The target is a flavin reductase like domain-containing protein.

Target sequence: MNLLTPIDGETDLRRVFSRFPTGVTALCAMDQDAPVGMTASAFVAISITPPLVSVCIKHGSATWRQLRSFGRIGISFLGASHAATARQLAQKGGDRFQGLGYETTPDGAVFLTDAGAWLDCSVEQEIAAGDHDIILFRLHRATTAEEIMPLVFHSSVFHTLTPIG

Starting minibinder: NLEKALEKMKKAREKSFKFIKEAFKKRGLPFDEEEFNKAFFYNKARKLVFKNEHLFKSKEEMEKAIEEIKEKGLKLLQ

Co-folded model of the target and the binder:
């Protein structure tokens, strides 16, 4: 085992955190006739009763500032086909939704097509945690697409899954 | 001015209504106009209240204002 080093201002925590594999989610809603959305990998299922999930979001996100005011936010679990989509939703400037397949609900949630699951959520609480907020969402409705393999992010590279025999 | 904001919401509703209704028509899905209107004004009321979040003492006070503004917006369609 390599020696543990103290954390200081020179430590590259992003590299450390990248060792932990994550799924990738998209948080999307409809602003009148234009969708708004962002990706997030810090998703955690929190509670079954009541049905709660969380997403950690960095302070200063302009997209989150816009999204946090919507009554419903669609959370899509990105699938293996979404690597380019994930990069597109994370880009600055331009039309983040150009060429993307999505559907909307009357409540204004937006869901990306070909995702592995869709969670129709509302913000329950925003909890400050250092340079991020932990956003607690209440789930109202959900559906899965079990045939869709997940998009996985690890070591700054997108992967999907292969079962271990 | 709340009355000006409500008139802007009513005007903005028309564009959003056309867009969303057409999206449902394209997919052959039934479209519930009343459900759309409720959600539209609720979202607009939320946006207005959150923009002015510093004027409210609590989450409960904000929620009350959101409902009041939503109902006023819905009345403009009647």
């Amino acid at each position: 085992m390599n020696l543990l080093t103290p954390i200081d201002g020179e430590t590259d925590l992003r590299r450390v955190f990248s060792r932990f594999p994550t799924g990738v989610t998209a948080l999307c809603a409809m602003d009148q006739d234009a969708p708004v959305g962002m990706t997030a990998s810090a998703f955690v299922a929190i509670s079954i009763t009541p049905p709660l999930v969380s997403v950690c979001i960095k302070h200063g996100s302009a997209t989150w500032r816009q999204l946090r005011s919507f009554g419903r936010i669609g959370i899509s679990f990105l699938g293996a086909s979404h690597a380019a989509t994930a990069r597109q939703l994370a880009q600055k400037g331009g039309d983040r939704f150009q060429g993307l397949g999505y559907e909307t609900t009357p409540d204004g949630a937006v869901f990306l097509t070909d995702a592995g699951a869709w969670l129709d959520c509302s913000v329950e609480q925003e909890i400050a945690a250092g340079d991020h907020d932990i956003i607690l969402f209440r789930l109202h409705r959900a559906t899965t697409a079990e045939e869709i393999m997940p998009l996985v992010f690890h070591s700054s590279v997108f992967h999907t899954l292969t079962p271990i025999g | 001015n709340l009355e000006k904001a409500l008139e802007k919401m009513k005007k903005a509703r028309e564009k959003s209504f056309k867009f969303i209704k057409e999206a449902f028509k394209k997919r052959g899905l039934p479209f519930d106009e009343e459900e759309f209107n409720k959600a539209f004004f609720y979202n607009k009321a939320r946006k207005l209240v959150f923009k002015n979040e510093h004027l409210f003492k609590s989450k409960e006070e904000m929620e009350k204002a959101i409902e009041e503004i939503k109902e006023k917006g819905l009345k403009l369609l009647q």

Every structure and binding outcome here comes from computation, not from experiment.

## Trial 1: Lys47Arg

Lys47Arg, in the binder's second helix, is predicted to diminish binding. Lys47 forms a salt bridge with target Asp31, whereas the arginine variant cannot be placed reliably on the target. Since the charge is conserved, side-chain size or geometry probably matters. The starting design remains the template, the best so far.

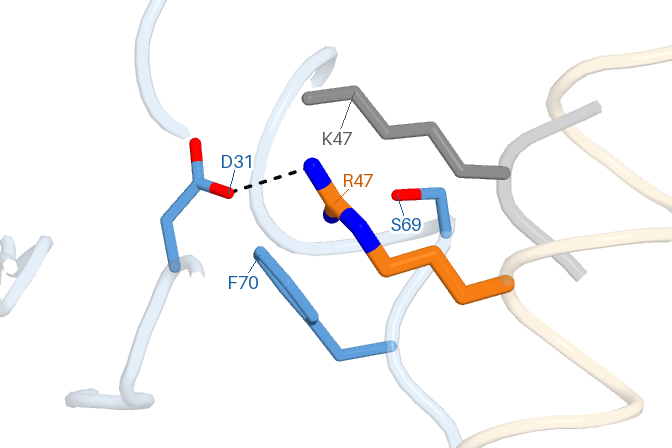
Lys47Arg near target Asp31, Ser69 and Phe70, with the old side chain gray, the new one orange and target residues blue. In every panel, a dashed line is a polar contact in that particular model; the discussion ignores those that don't recur across predictions.

## Trial 2: Ser16Ala and Glu35Leu

Ser16Ala and Glu35Leu together give a far better predicted binder, which becomes the template. In the first helix, Ala16 still rests against target Gln32 but gives up serine's hydrogen bond to that residue's backbone. In the second, Glu35 touches target Pro106 and lies near the similarly charged Asp107, while Leu35 packs against both. Relief of repulsion is a plausible explanation, although neither change is tested alone.

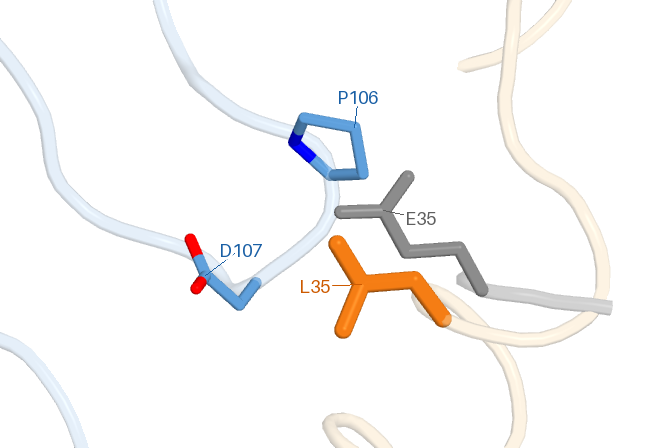
Glu35Leu beside target Pro106 and Asp107.

## Trial 3: Phe36Ser

With Phe36Ser, the design underperforms heavily in silico. Phe36, in the second helix, lies against target Pro106, and the serine variant yields no dependable complex. Aromatic rings pair well with proline, and a small polar side chain probably cannot replace that surface.

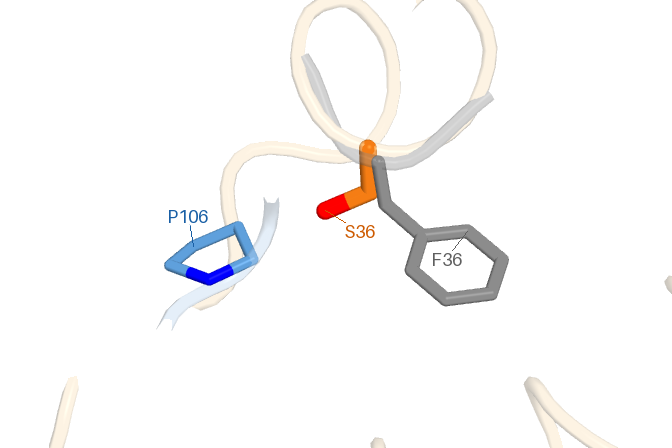
Phe36Ser overlaid on the template's pose, next to target Pro106.

## Trial 4: Lys59Arg

Lys59Arg, in the third helix, makes a poorer predicted binder. The template's Lys59 has no lasting contact with the target, but Arg59 approaches target Arg68, where the positive charges may repel. Binder Asn43 also loses its packing against target Phe70. Lysine stays.

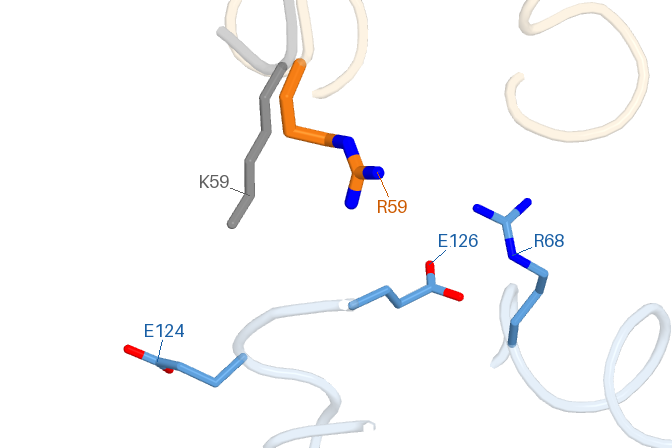
Lys59Arg with target Arg68, Glu124 and Glu126.

## Trial 5: Asp32Met and Glu53Asn

Combining Asp32Met with Glu53Asn is predicted to diminish binding sharply. Binder Asp32, in a loop, only grazes target Pro106, while Glu53, in the second helix, forms a salt bridge with target Arg68. The variant's placement is uncertain. Neutral asparagine cannot preserve the charge pair, which may explain the loss, but the loop change could contribute too.

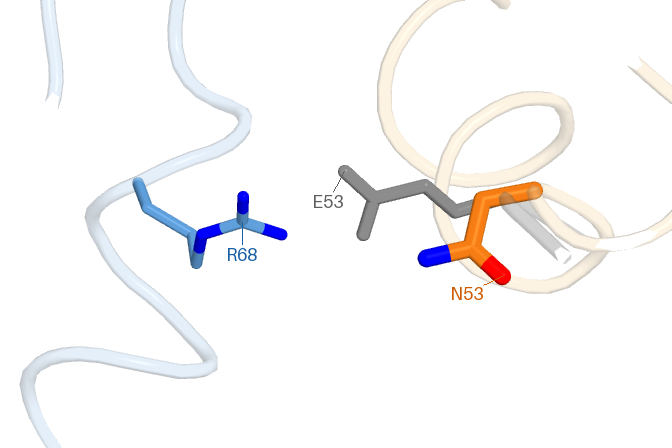
Glu53Asn overlaid on the template's pose, beside target Arg68.

## Trial 6: Leu35Asp

The Leu35Asp variant is a far poorer predicted binder. Leu35 covers target Pro106 and Asp107, and with aspartate no convincing bound arrangement emerges. The change shrinks a nonpolar side chain and returns negative charge to this position, supporting the idea that an acid is unwelcome beside Asp107.

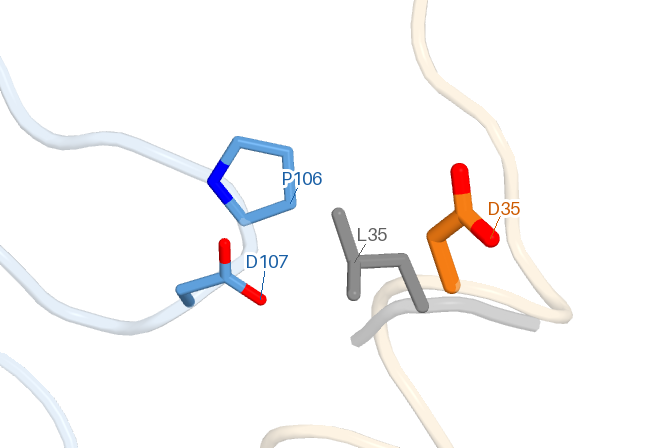
Leu35Asp next to target Pro106 and Asp107.

## Trial 7: Lys44Glu

Lys44Glu, in the second helix, is predicted to boost binding greatly and joins the template. Where Lys44 simply leans on target Gln32, Glu44 both packs against it and forms a hydrogen bond with it. Elsewhere, binder Ala12 reaches Gln32 and binder Lys47 meets target Phe70. These gains apparently outweigh the cost of placing glutamate near target Asp31, so a nearby like charge need not rule out a change.

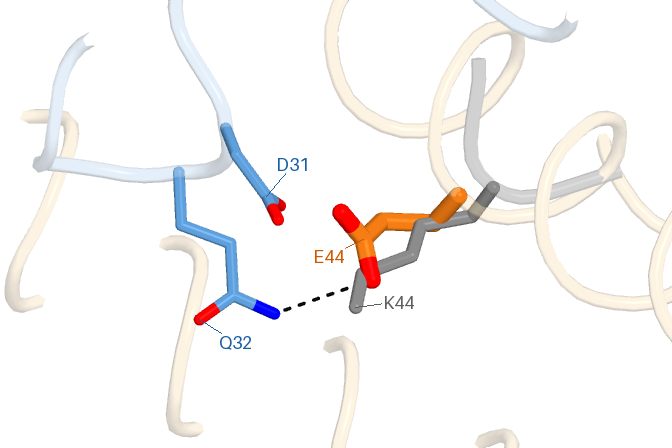
Lys44Glu with target Asp31 and Gln32.

## Trial 8: Phe31Tyr and Phe50Lys

The design carrying Phe31Tyr and Phe50Lys underperforms in silico by a wide margin. Binder Phe31, in a loop, makes no consistent target contact, but Phe50, in the second helix, lies against target Arg68 and Ser69. The variant has no reliable docked position. Trading a ring for a positive charge beside Arg68 is a likely cause, though it cannot be separated from the tyrosine's effect.

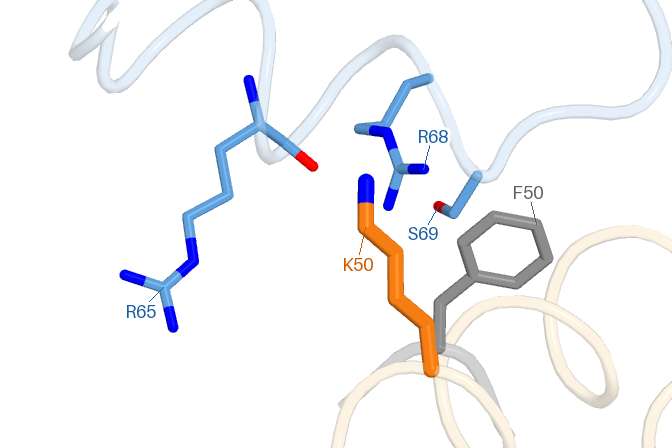
Phe50Lys overlaid on the template's pose, near target Arg65, Arg68 and Ser69.

## Trial 9: Asn43Glu

Asn43Glu, in the second helix, produces a much poorer predicted binder. Like asparagine, glutamate touches target Phe70 and hydrogen-bonds to the Gly71 backbone, and it adds a bond to the Arg72 backbone. However, binder Ala12, Ile20 and Tyr42 lose their packing with target Gln32, Thr104 and Gly71, respectively. The longer, charged side chain may unsettle the wider interface.

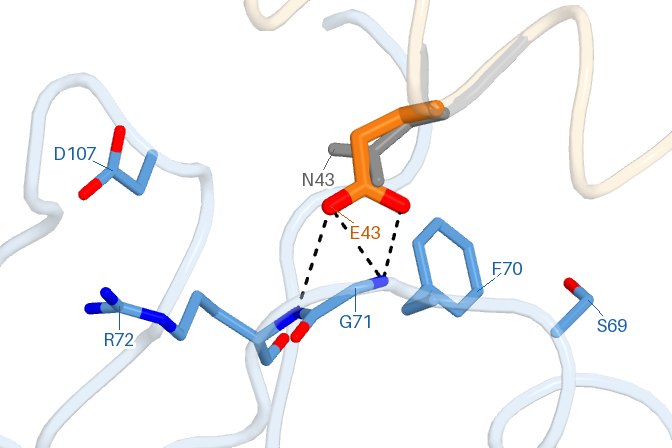
Asn43Glu among target Ser69, Phe70, Gly71, Arg72 and Asp107.

## Trial 10: Ala16Phe and Ala39Tyr

Together, Ala16Phe and Ala39Tyr are predicted to diminish binding. Phe16 adds target Met30 to alanine's contacts with Gln32 and Asp33, and Tyr39, in the second helix, reaches target Pro106 as well as Asp107. Meanwhile, binder Phe19 leaves Asp33 and binder Leu35 leaves Pro106. Despite other gains, the rings may be displacing useful neighbors. Both alanines stay.

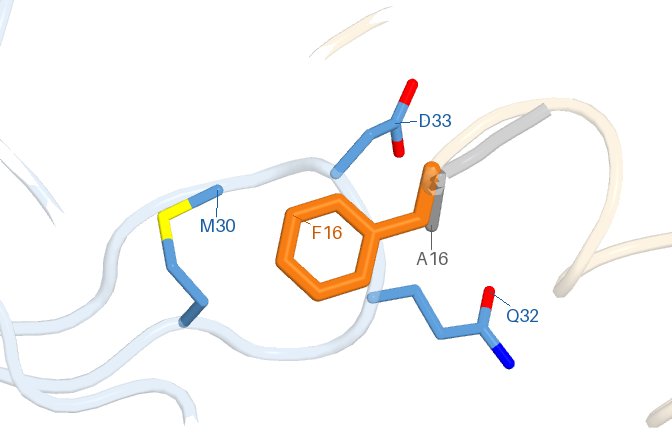
Ala16Phe beside target Met30, Gln32 and Asp33.

## Trial 11: Asn43His

Asn43His strongly underperforms the template in silico. Histidine retains asparagine's contacts with target Phe70 and the Gly71 backbone, and adds a hydrogen bond to the backbone of target Asp107. These contacts do not explain the result.

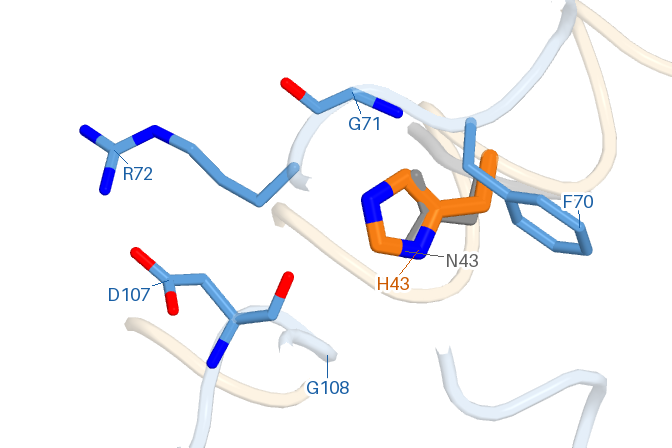
Asn43His among target Phe70, Gly71, Arg72, Asp107 and Gly108.

## Trial 12: Ala16Phe and Ile20Val

Pairing Ala16Phe with Ile20Val in the first helix gives a far poorer predicted binder. Phe16 again reaches target Met30, and binder Phe19 again parts from target Asp33. Ile20 spans target Met30 and Thr104, but the shorter valine touches only Thr104. The ring may be a poor substitute for isoleucine's packing on Met30, although neither change is isolated.

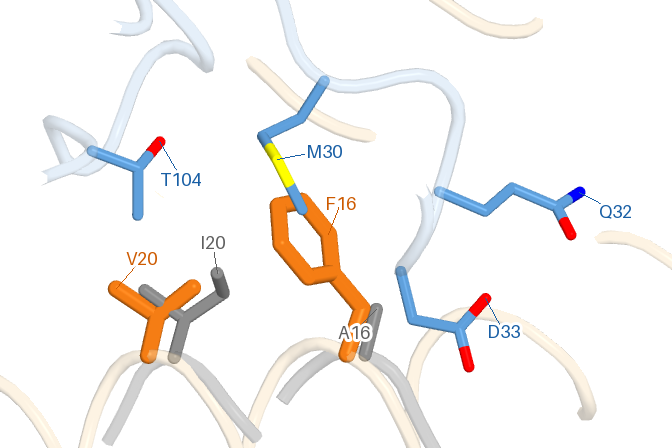
Ala16Phe and Ile20Val with target Met30, Gln32, Asp33 and Thr104.

## Trial 13: Arg46Thr and Phe50Leu

Arg46Thr and Phe50Leu, both in the second helix, are predicted to diminish binding greatly as a pair. Arg46 lies along target Ser69 and hydrogen-bonds to its backbone, while Phe50 covers target Arg68 and Ser69. No trustworthy complex is obtained for the variant. The smaller side chains may fall short of this target helix, but their separate effects are unknown.

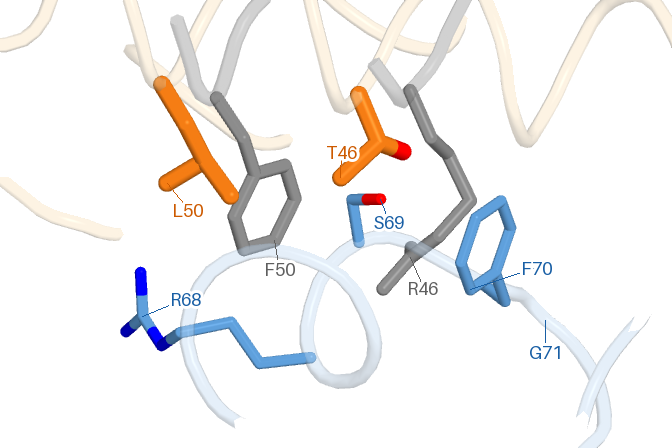
Arg46Thr and Phe50Leu near target Arg68, Ser69, Phe70 and Gly71.

## Trial 14: Ala16Asn

With Ala16Asn, the design is a much poorer predicted binder. Asparagine keeps alanine's packing against target Gln32 and Asp33 and adds a hydrogen bond to the Asp33 backbone. Yet binder Ala12 loses Gln32, and binder Ile20 loses target Thr104. A larger residue here may keep the first helix from seating closely.

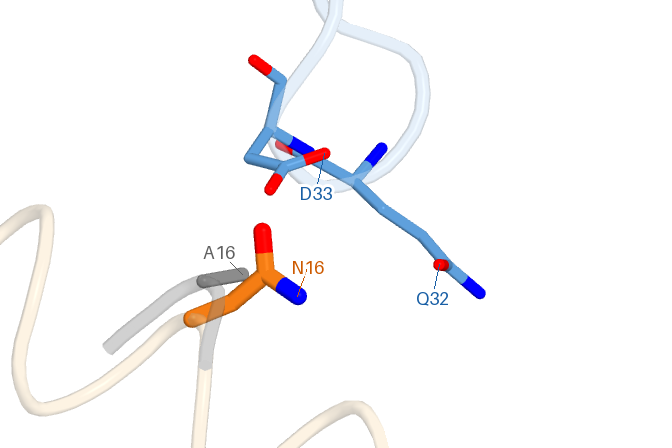
Ala16Asn beside target Gln32 and Asp33.

## Trial 15: Ala23Phe

Ala23Phe, in the first helix, outperforms the template in silico and is carried forward. Alanine has no persistent target contact, whereas the ring lies across Tyr102, Glu103 and Thr104 on a target strand. Binder Arg27 gains a hydrogen bond to the Tyr102 backbone and binder Phe19 meets target Met30, though some packing is lost, including that of binder Ile20 on Thr104. The benefit probably comes from covering the strand more fully.

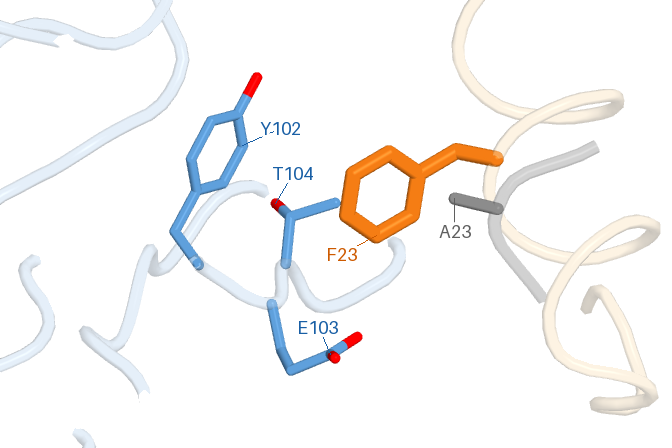
Ala23Phe with target Tyr102, Glu103 and Thr104.

## Trial 16: Ala16Thr and Arg46Asn

The combination of Ala16Thr and Arg46Asn is predicted to diminish binding sharply. In the template, Ala16 touches target Gln32, and Arg46 packs against target Ser69 and bonds to its backbone. The variant cannot be positioned with confidence. Branched threonine may crowd its site and asparagine may lack arginine's reach, but either could be responsible. Neither is kept.

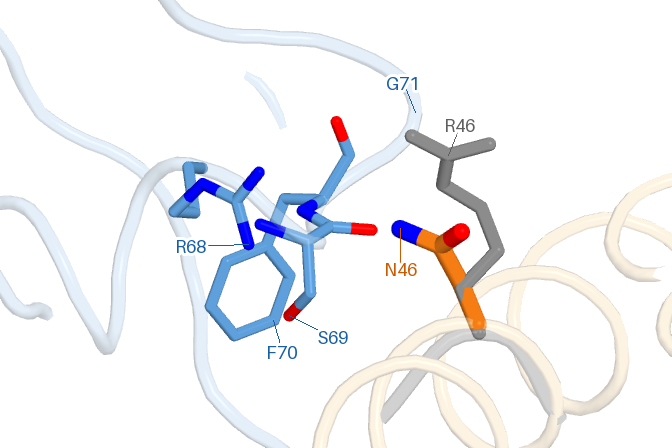
Arg46Asn overlaid on the template's pose, near target Arg68, Ser69, Phe70 and Gly71.

## What the predictions favor

The best design overall carries Ser16Ala, Ala23Phe, Glu35Leu and Lys44Glu, and is a far better predicted binder than the start, with a confidently modelled interface.

Final sequence: NLEKALEKMKKAREKAFKFIKEFFKKRGLPFDEELFNKAFFYNEARKLVFKNEHLFKSKEEMEKAIEEIKEKGLKLLQ

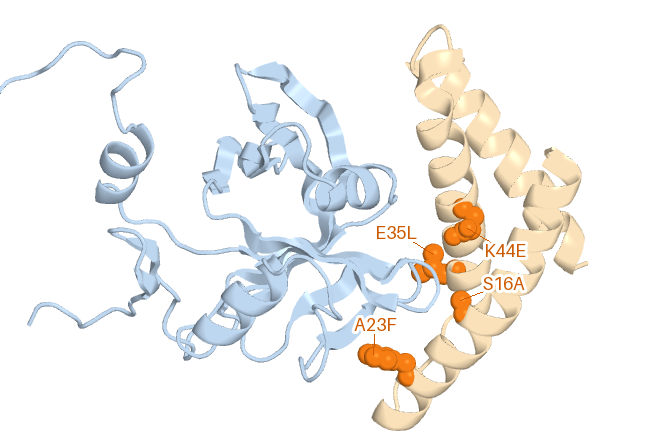
The final complex, with the target pale blue, the binder pale orange and side chains that differ from the start as orange spheres.

The modelled interface rests on two binder helices. On the first, the predictions favor small Ala16 against target Gln32, hydrophobic Phe19 and Ile20 on target Met30, and aromatic Phe23 and Phe24 along target Tyr102 to Pro106. Binder Lys15 and Arg27 flank this patch, forming salt bridges with target Asp33 and Glu103. Positions 15, 19, 24 and 27 are never varied, so their roles are inferred from contacts alone.

On the second helix, the predictions favor nonpolar Leu35 and Phe36 near target Pro106, Asn43 at the target's Gly71 backbone, Glu44 bonding to target Gln32, and Lys47 paired with target Asp31. Long Arg46, aromatic Phe50 and acidic Glu53 appear to suit target Arg68 and Ser69, though that evidence comes from paired changes.

The predictions disfavor an acid at binder position 35, serine at 36, larger residues at 16, glutamate or histidine at 43, and arginine at 47 or 59. An extra hydrogen bond to the target's backbone is not, by itself, a sign of better predicted binding.